The target is a sigma-70 family RNA polymerase sigma factor from Microbacteriaceae, possibly just one domain of it.

Target sequence: MIGNEPAMDALMRVDTDVETFIRLIADEVLAYFARRVTPHEDAADCLSETLLVLWRRRDNLPQADAERRAWSFGVAHNVLAAHRRNGVRRLALTGRLRDELRVWPIAPESSDDAAITALASLSARDQELVTLVVWEGLSIAEAGSIIGIRPEAARARYSRARRNLRTRLSRDIRS

Starting minibinder: MSDEEKIKYMKEGMNILIRLFVESDISDEEVVRVTKELTRKLIRLLSDPDGTEEEVEELLEEMREVVEENR

Predicted starting complex, target first:
């Protein structure tokens, strides 16, 4: 009887499992924002907002770890979009900087890397698709879903983007 | 390791992964699999309170070797 009352322990394990997942994903979400948001204080705010959403919605998290992770980056993507809209409003109220918010922040400091420079030649949507796969480790279908593209279209865009960049860089190397 | 150092290493690792995407000749699906594995290793090391800069630098060098071996 006593050794076989696991119901309370199982419930505590479920809560601990969700808490453990949120703690683990926090570093990955910080990395997501650190590359896409400046200054670092704003990236921390975006992280905090994302984690709050995950906690509020914890009863609706997918059970599979891969789906939980993809869902979490979907939340982060939405928080980023909202942050950029709010930044436009603040800049408009205190100044005039319309062009900064139409450009994705993919310009890394070390611009000598030809591959990174070539990435900037893709459309903003294709950059997001590629970076969600390559930087966040999502599948092509998962990344497509996050940015609102059907899986088949996402695969086609990903493959085309990769082929175009490889061809461009191969011609430069041979040159 | 400070937060600024972690961000620096994260950015360096992510640049290497874009090089894998563009410069390697492995299949599209293999890029997905390899970048997932390498990204999780990097984040795990940067999140470990006992993790050292030497361990991170060793992983980054391993990542560069993967790019070169698959050109």
């Amino acid at each position: 009887m006593i050794g076989n009352e696991p119901a309370m322990d199982a419930l505590m394990r479920v809560d601990t499992d969700v808490e453990t997942f949120i703690r683990l994903i926090a570093d990955e979400v910080l990395a997501y924002f650190a590359r896409r948001v400046t200054p670092h204080e704003d990236a921390a705010d975006c992280l905090s907002e994302t984690l709050l959403v995950l906690w509020r919605r914890r009863d609706n998290l997918p059970q599979a770890d891969a789906e939980r992770r993809a869902w979490s980056f979907g939340v982060a993507h939405n928080v980023l979009a909202a942050h950029r809209r709010n930044g436009v409003r603040r800049l408009a109220l205190t100044g005039r900087l319309r062009d900064e918010l139409r450009v994705w922040p993919i310009a890394p400091e070390s611009s000598d890397d030809a591959a990174i420079t070539a990435l900037a030649s893709l459309s903003a949507r294709d950059q997001e698709l590629v970076t969600l796969v390559v930087w966040e480790g999502l599948s092509i279908a998962e990344a497509g879903s996050i940015i609102g593209i059907r899986p088949e279209a996402a695969r086609a865009r990903y493959s085309r983007a990769r082929r175009n960049l490889r061809t461009r860089l191969s011609r430069d190397i041979r040159s | 390791m400070s937060d600024e150092e972690k961000i620096k290493y994260m950015k360096e690792g992510m640049n290497i992964l874009i090089r894998l995407f563009v410069e390697s000749d492995i299949s599209d699906e293999e890029v997905v699999r390899v970048t997932k594995e390498l990204t999780r290793k990097l984040i795990r090391l940067l999140s470990d309170p006992d993790g050292t800069e030497e361990e991170v630098e060793e992983l980054l060098e391993e990542m560069r070797e993967v790019v070169e071996e698959n050109r």

Every structure and effect on binding described here is a computed prediction, presumably reasonable but never measured.

## Mutant 1: L17S

The edit replaced Leu17 in the binder's first helix. Its contacts were unknown, because the starting design could not be placed reliably on the target. Serine was predicted to improve binding. Ser17 lay against target Val134, suggesting that a small side chain let the helix approach where leucine had been too bulky. This mutant became the parent, the design on which further edits were made.

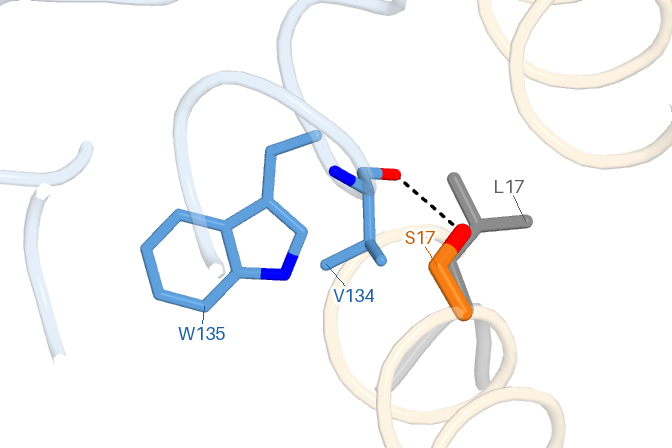
L17S beside target Val134 and Trp135, with the old side chain gray, the new one orange and target residues blue. In every panel, a dashed line is a polar contact in that particular model; some don't hold up in repeat predictions, and the text doesn't count them.

## Mutant 2: S17H, E23R, S27A

In the parent, Ser17 touched target Val134, while Glu23 and the loop residue Ser27 grazed target Arg166 and Arg162, respectively. Together the edits were predicted to impair binding severely, and they were dropped. No dependable binding mode remained. Histidine may have crowded position 17, or the new arginine may have repelled target Arg166, but neither edit was tested alone.

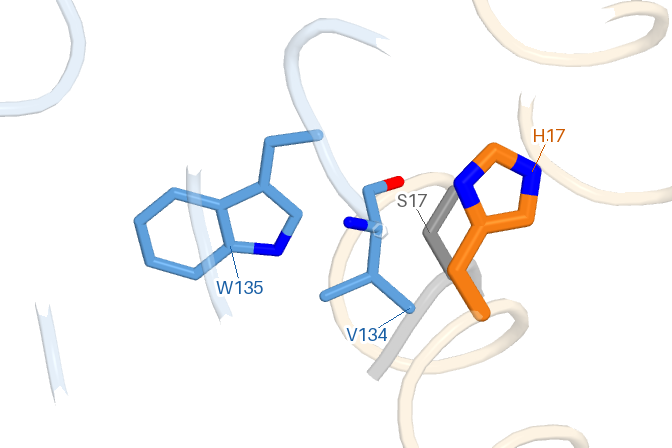
S17H with target Val134 and Trp135.

## Mutant 3: K11R, R19K, I43V

On the binder's first helix, Lys11 had no consistent partner and Arg19 brushed target Ala115. On the second, Ile43 rested against target Glu28 and Ala31. Predicted binding improved, and all three edits were carried forward. Arg11 formed a salt bridge with target Glu109, and Lys19 kept the same glancing contact. Val43 added packing against target Asp27, which lost its hydrogen bond to binder Ser47. Either the new charge pair or a closer fit around valine could account for the gain.

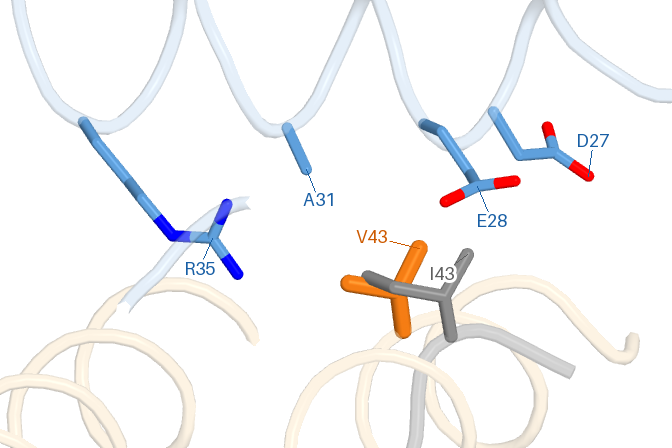
I43V with target Asp27, Glu28, Ala31 and Arg35.

## Mutant 4: K19I, F21W, S24I

The parent's Lys19 skimmed target Ala115, and its Phe21 sat among target Val130, Val134, Tyr158, Arg162 and Leu165. Ser24, in the binder's loop, hydrogen-bonded to target Arg162 and Arg166. The combination was predicted to impair binding and was not kept.

Trp21 reached target Ala161 and hydrogen-bonded to Tyr158, and new polar contacts appeared at target Asp113 and Ala115. However, Ile24 retained only its backbone bond to target Arg162, and binder Ser17 left target Val134. The lost loop bonds, or a shift caused by the larger ring, may have outweighed the additions.

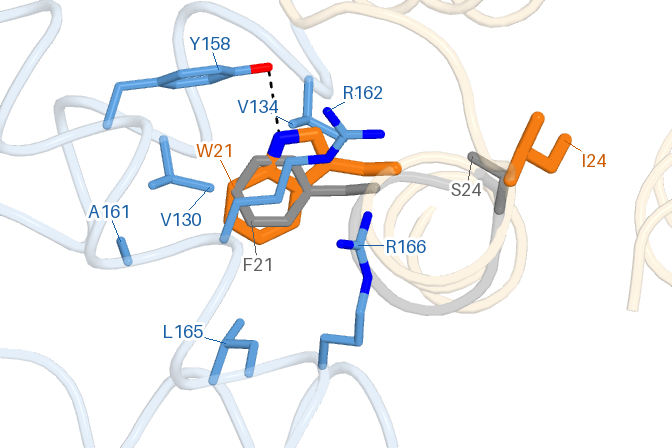
F21W and S24I with target residues including Val134, Tyr158, Arg162 and Arg166.

## Mutant 5: E23D

Binder Glu23, at the end of the first helix, made only marginal contact with target Arg166. Shortening it was predicted to impair binding, so glutamate stayed. Asp23 had no lasting contact, perhaps because its charge could not reach as close to the arginine, though so faint an interaction is a thin explanation.

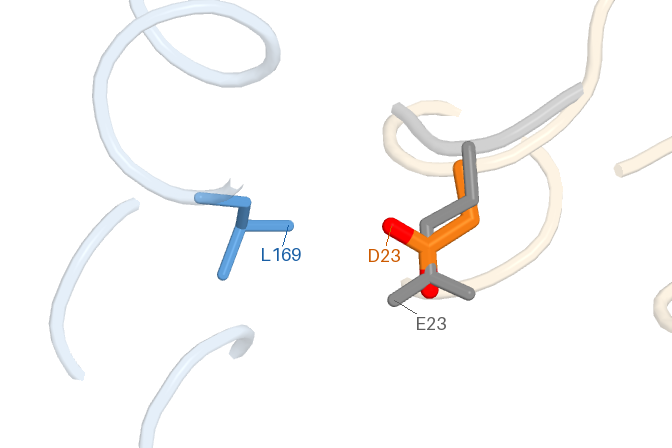
E23D with target Leu169.

## Mutant 6: D28W

Asp28, at the start of the binder's second helix, lay against target Tyr158, hydrogen-bonded to Ser159 and formed a salt bridge with Arg162. With tryptophan there, predicted binding was greatly impaired, and the parent stood. The mutant had no convincing placement. A bulky ring probably could neither fit this site nor replace its polar bonds.

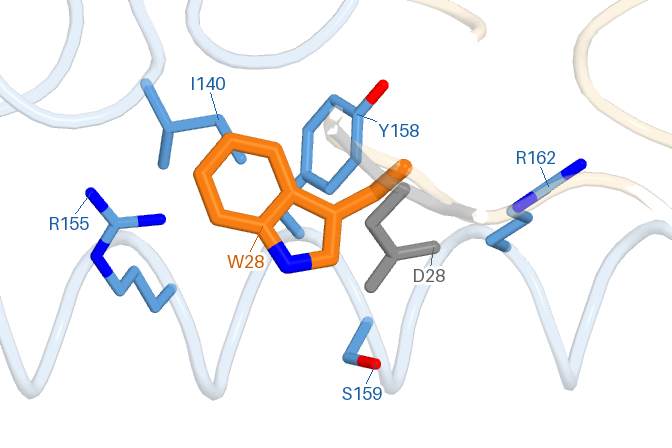
D28W overlaid on the parent's pose, near target Tyr158, Ser159 and Arg162.

## Mutant 7: S47Y

Farther along the same helix, binder Ser47 touched target Asp27. Tyrosine was predicted to impair binding sharply and was discarded. The complex could no longer be modelled with confidence, which suggests there was too little room for an aromatic ring.

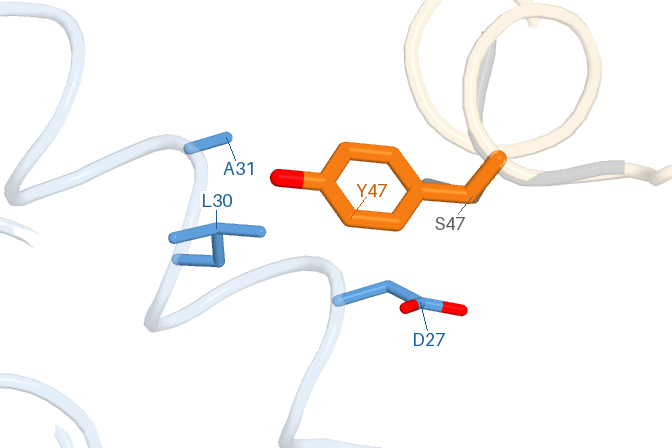
S47Y superimposed on the parent's pose, beside target Asp27, Leu30 and Ala31.

## Mutant 8: L20N

Leu20, in the binder's first helix, only just reached target Arg162. The edit was predicted to impair binding badly, so leucine was retained. The mutant found no reliable position, which the loss of such a slight contact does not explain. Asparagine is polar and a poor helix former, so it may have unsettled the binder's own fold.

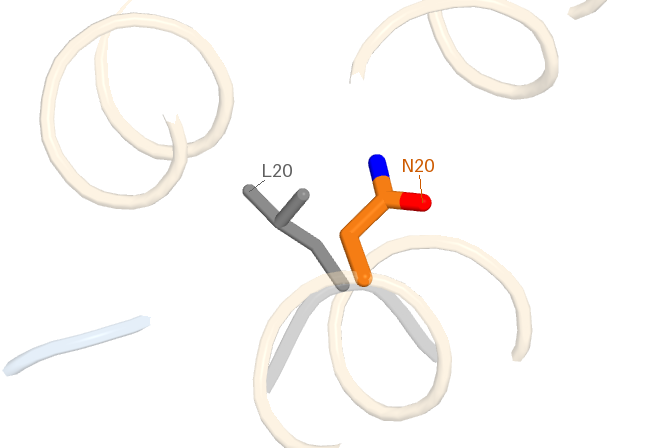
L20N, with no target residue near enough to be drawn.

## Mutant 9: V32I

Val32, on the binder's second helix, nestled against target Val133 and Ile140. Adding a carbon was predicted to impair binding, leaving the parent unchanged. Ile32 kept the same partners, but binder Ser17 lost touch with target Val134. The extra bulk may have nudged the binder out of a snug fit.

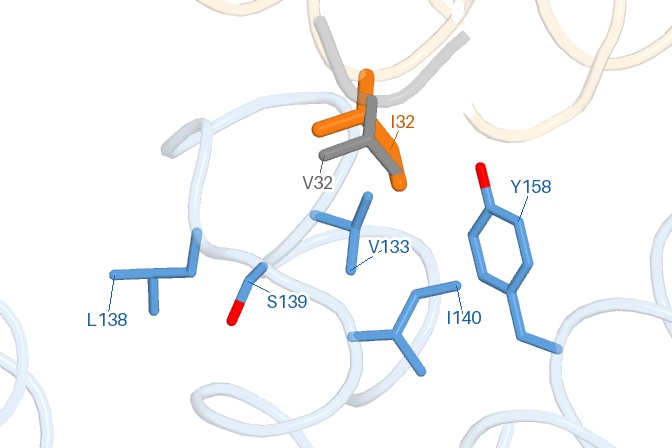
V32I with target Val133, Leu138, Ser139, Ile140 and Tyr158.

## Mutant 10: I18M, F21I, K36I

Binder Ile18 contacted target Ala115, Leu119 and Trp135. Binder Phe21 filled the site between target Val130, Val134 and the helix bearing Tyr158, while binder Lys36 leaned on target Gly137. The prediction was for heavily impaired binding, and none of the edits survived. No trustworthy pose emerged. Removing the well-surrounded aromatic ring is a plausible cause, although the other edits may have contributed.

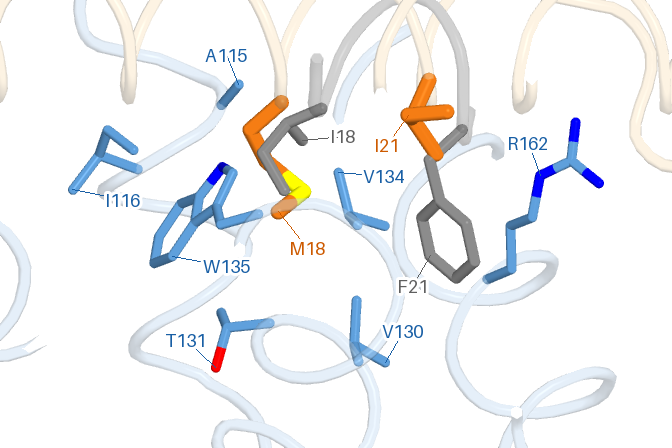
I18M and F21I with target residues including Ala115, Val130, Val134 and Trp135.

## Mutant 11: I18L

Here binder Ile18, packed against target Ala115, Leu119 and Trp135, was changed alone. Leucine was predicted to improve binding and entered the parent. It held those contacts and also reached target Ile116. Since the two side chains are the same size, the benefit probably came from shape, with leucine's more distant branch fitting this hydrophobic patch better. Its stronger preference for helices may also have helped.

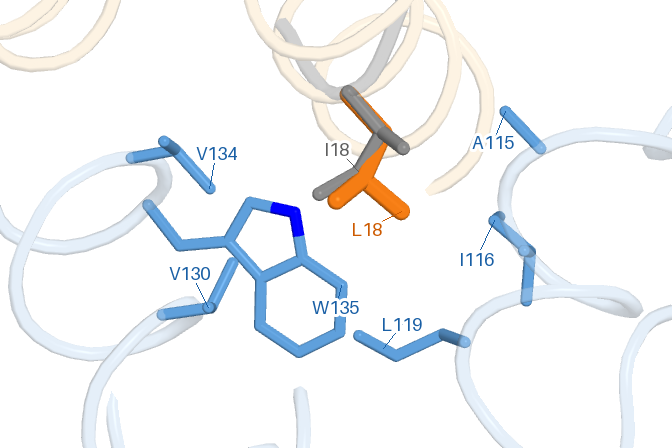
I18L with target Ala115, Ile116, Leu119, Val130, Val134 and Trp135.

## Mutant 12: N15D, V22A, D28N

The parent's Asn15 touched target Ile116, and its Val22 lay against target Leu165, Arg166 and Leu169. Its Asp28 engaged target Tyr158, Ser159 and Arg162. As a set, the edits were predicted to improve binding, and this mutant became the parent.

Asp15 hydrogen-bonded to the backbone of target Ala114, Ala115 and Ile116. These residues begin a helix, where exposed amide groups welcome a carboxylate, and such capping may have outweighed repulsion from nearby target Asp113. Ala22 kept its packing with target Leu165 and its backbone bond to Arg166, while Asn28 exchanged the salt bridge to target Arg162 for a hydrogen bond. Elsewhere, binder Arg11 paired with target Asp113, and binder Met14 and Phe21 reached target Ile116 and Ala161, respectively. The cap is an attractive explanation, but its effect was not isolated.

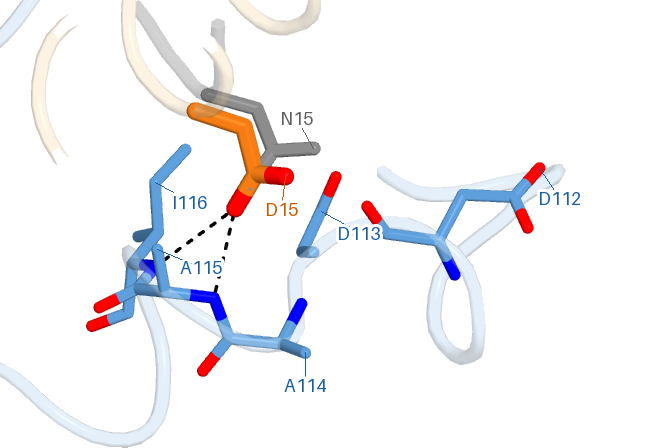
N15D with the target segment from Asp112 to Ile116.

## Mutant 13: T39I

Thr39, in the binder's second helix, both touched target Trp135 and hydrogen-bonded to its backbone. Isoleucine was predicted to impair binding strongly and was set aside. It still met the tryptophan but lacked the hydroxyl for the bond. Although binder Ser17 gained a hydrogen bond to target Trp135, binder Met10, Arg40 and Val43 lost contact with target Ala31, Arg69 and Asp27, respectively. The threonine's bond probably helped hold this side of the interface in register.

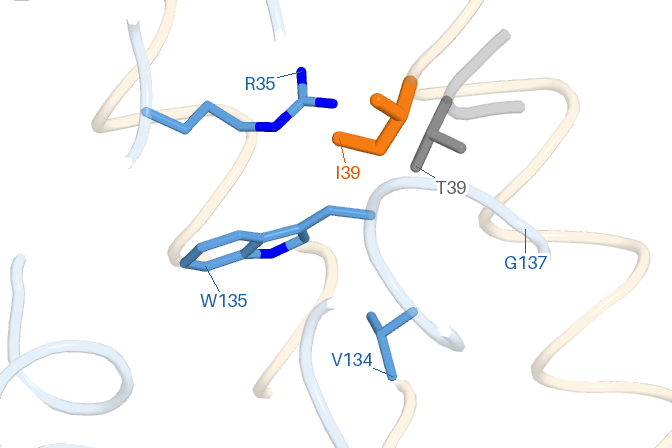
T39I with target Arg35, Val134, Trp135 and Gly137.

## Mutant 14: M10L

Met10, on the binder's first helix, rested on target Ala31 and Arg35. The swap was predicted to improve binding and was adopted. Leu10 had the same partners, so the contacts do not explain the gain. A less flexible side chain may simply have cost less to hold in place.

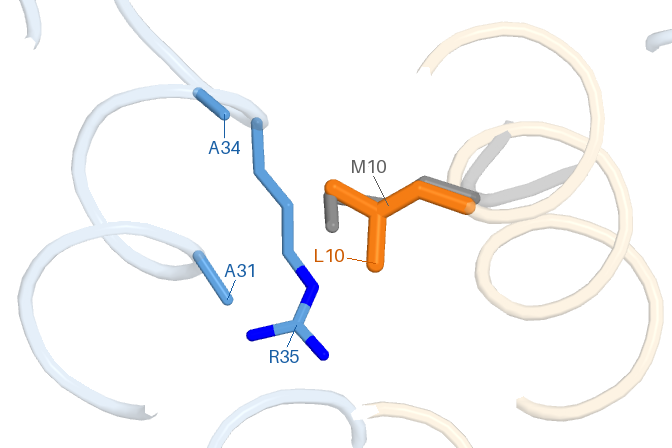
M10L with target Ala31, Ala34 and Arg35.

## Mutant 15: A22T

Binder Ala22 touched target Leu165 and bonded through its backbone to target Arg166. Threonine was predicted to impair binding substantially, so alanine remained. Thr22 added contact with target Leu169, and binder Asp25 paired with target Arg166. Farther back along the helix, however, binder Arg11 lost its salt bridge to target Asp113, Met14 its packing with target Ile116, and Asp15 its bond to target Ala114. The similarly sized valine had been accommodated in earlier parents, so a hydroxyl facing leucines may have mattered more than bulk alone.

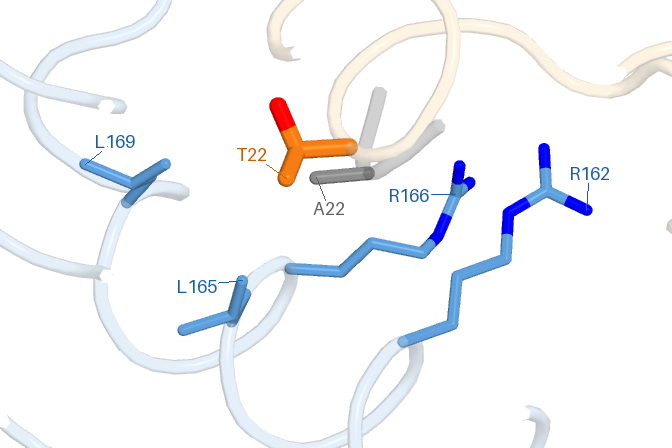
A22T with target Arg162, Leu165, Arg166 and Leu169.

## What the target wants

The best design was mutant 14, predicted to bind far better than the start and with a confidently modelled interface. It carried M10L, K11R, N15D, L17S, I18L, R19K, V22A, D28N and I43V.

Final sequence: MSDEEKIKYLREGMDISLKLFAESDISNEEVVRVTKELTRKLVRLLSDPDGTEEEVEELLEEMREVVEENR

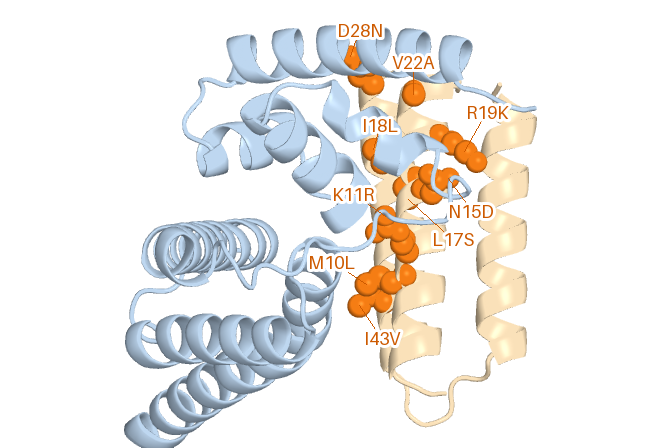
The final complex, with the target pale blue, the binder pale orange and side chains that differ from the start as orange spheres.

The predictions favor a closely fitted hydrophobic center, with binder Met14, Leu18 and Phe21 covering the surface around target Ile116, Val134, Trp135 and Tyr158. Single edits supported leucine at binder positions 10 and 18, valine at 32, and serine at 17 and 47. Around that center, they favor well-placed polar groups: the Thr39 hydroxyl at the backbone of target Trp135, and a compact hydrogen-bonding residue at 28 facing target Ser159 and Arg162. Binder Arg11, the capping Asp15, Ala22, the loop's Ser24 and Val43 also appear suitable, though they were tested only within combined edits or, for Ala22, singly against threonine.

The changes to avoid, according to these predictions, are added bulk at binder positions 17, 28, 32 and 47, polar replacements for Leu20 or Ala22, shortening Glu23, and removing the hydroxyl at 39.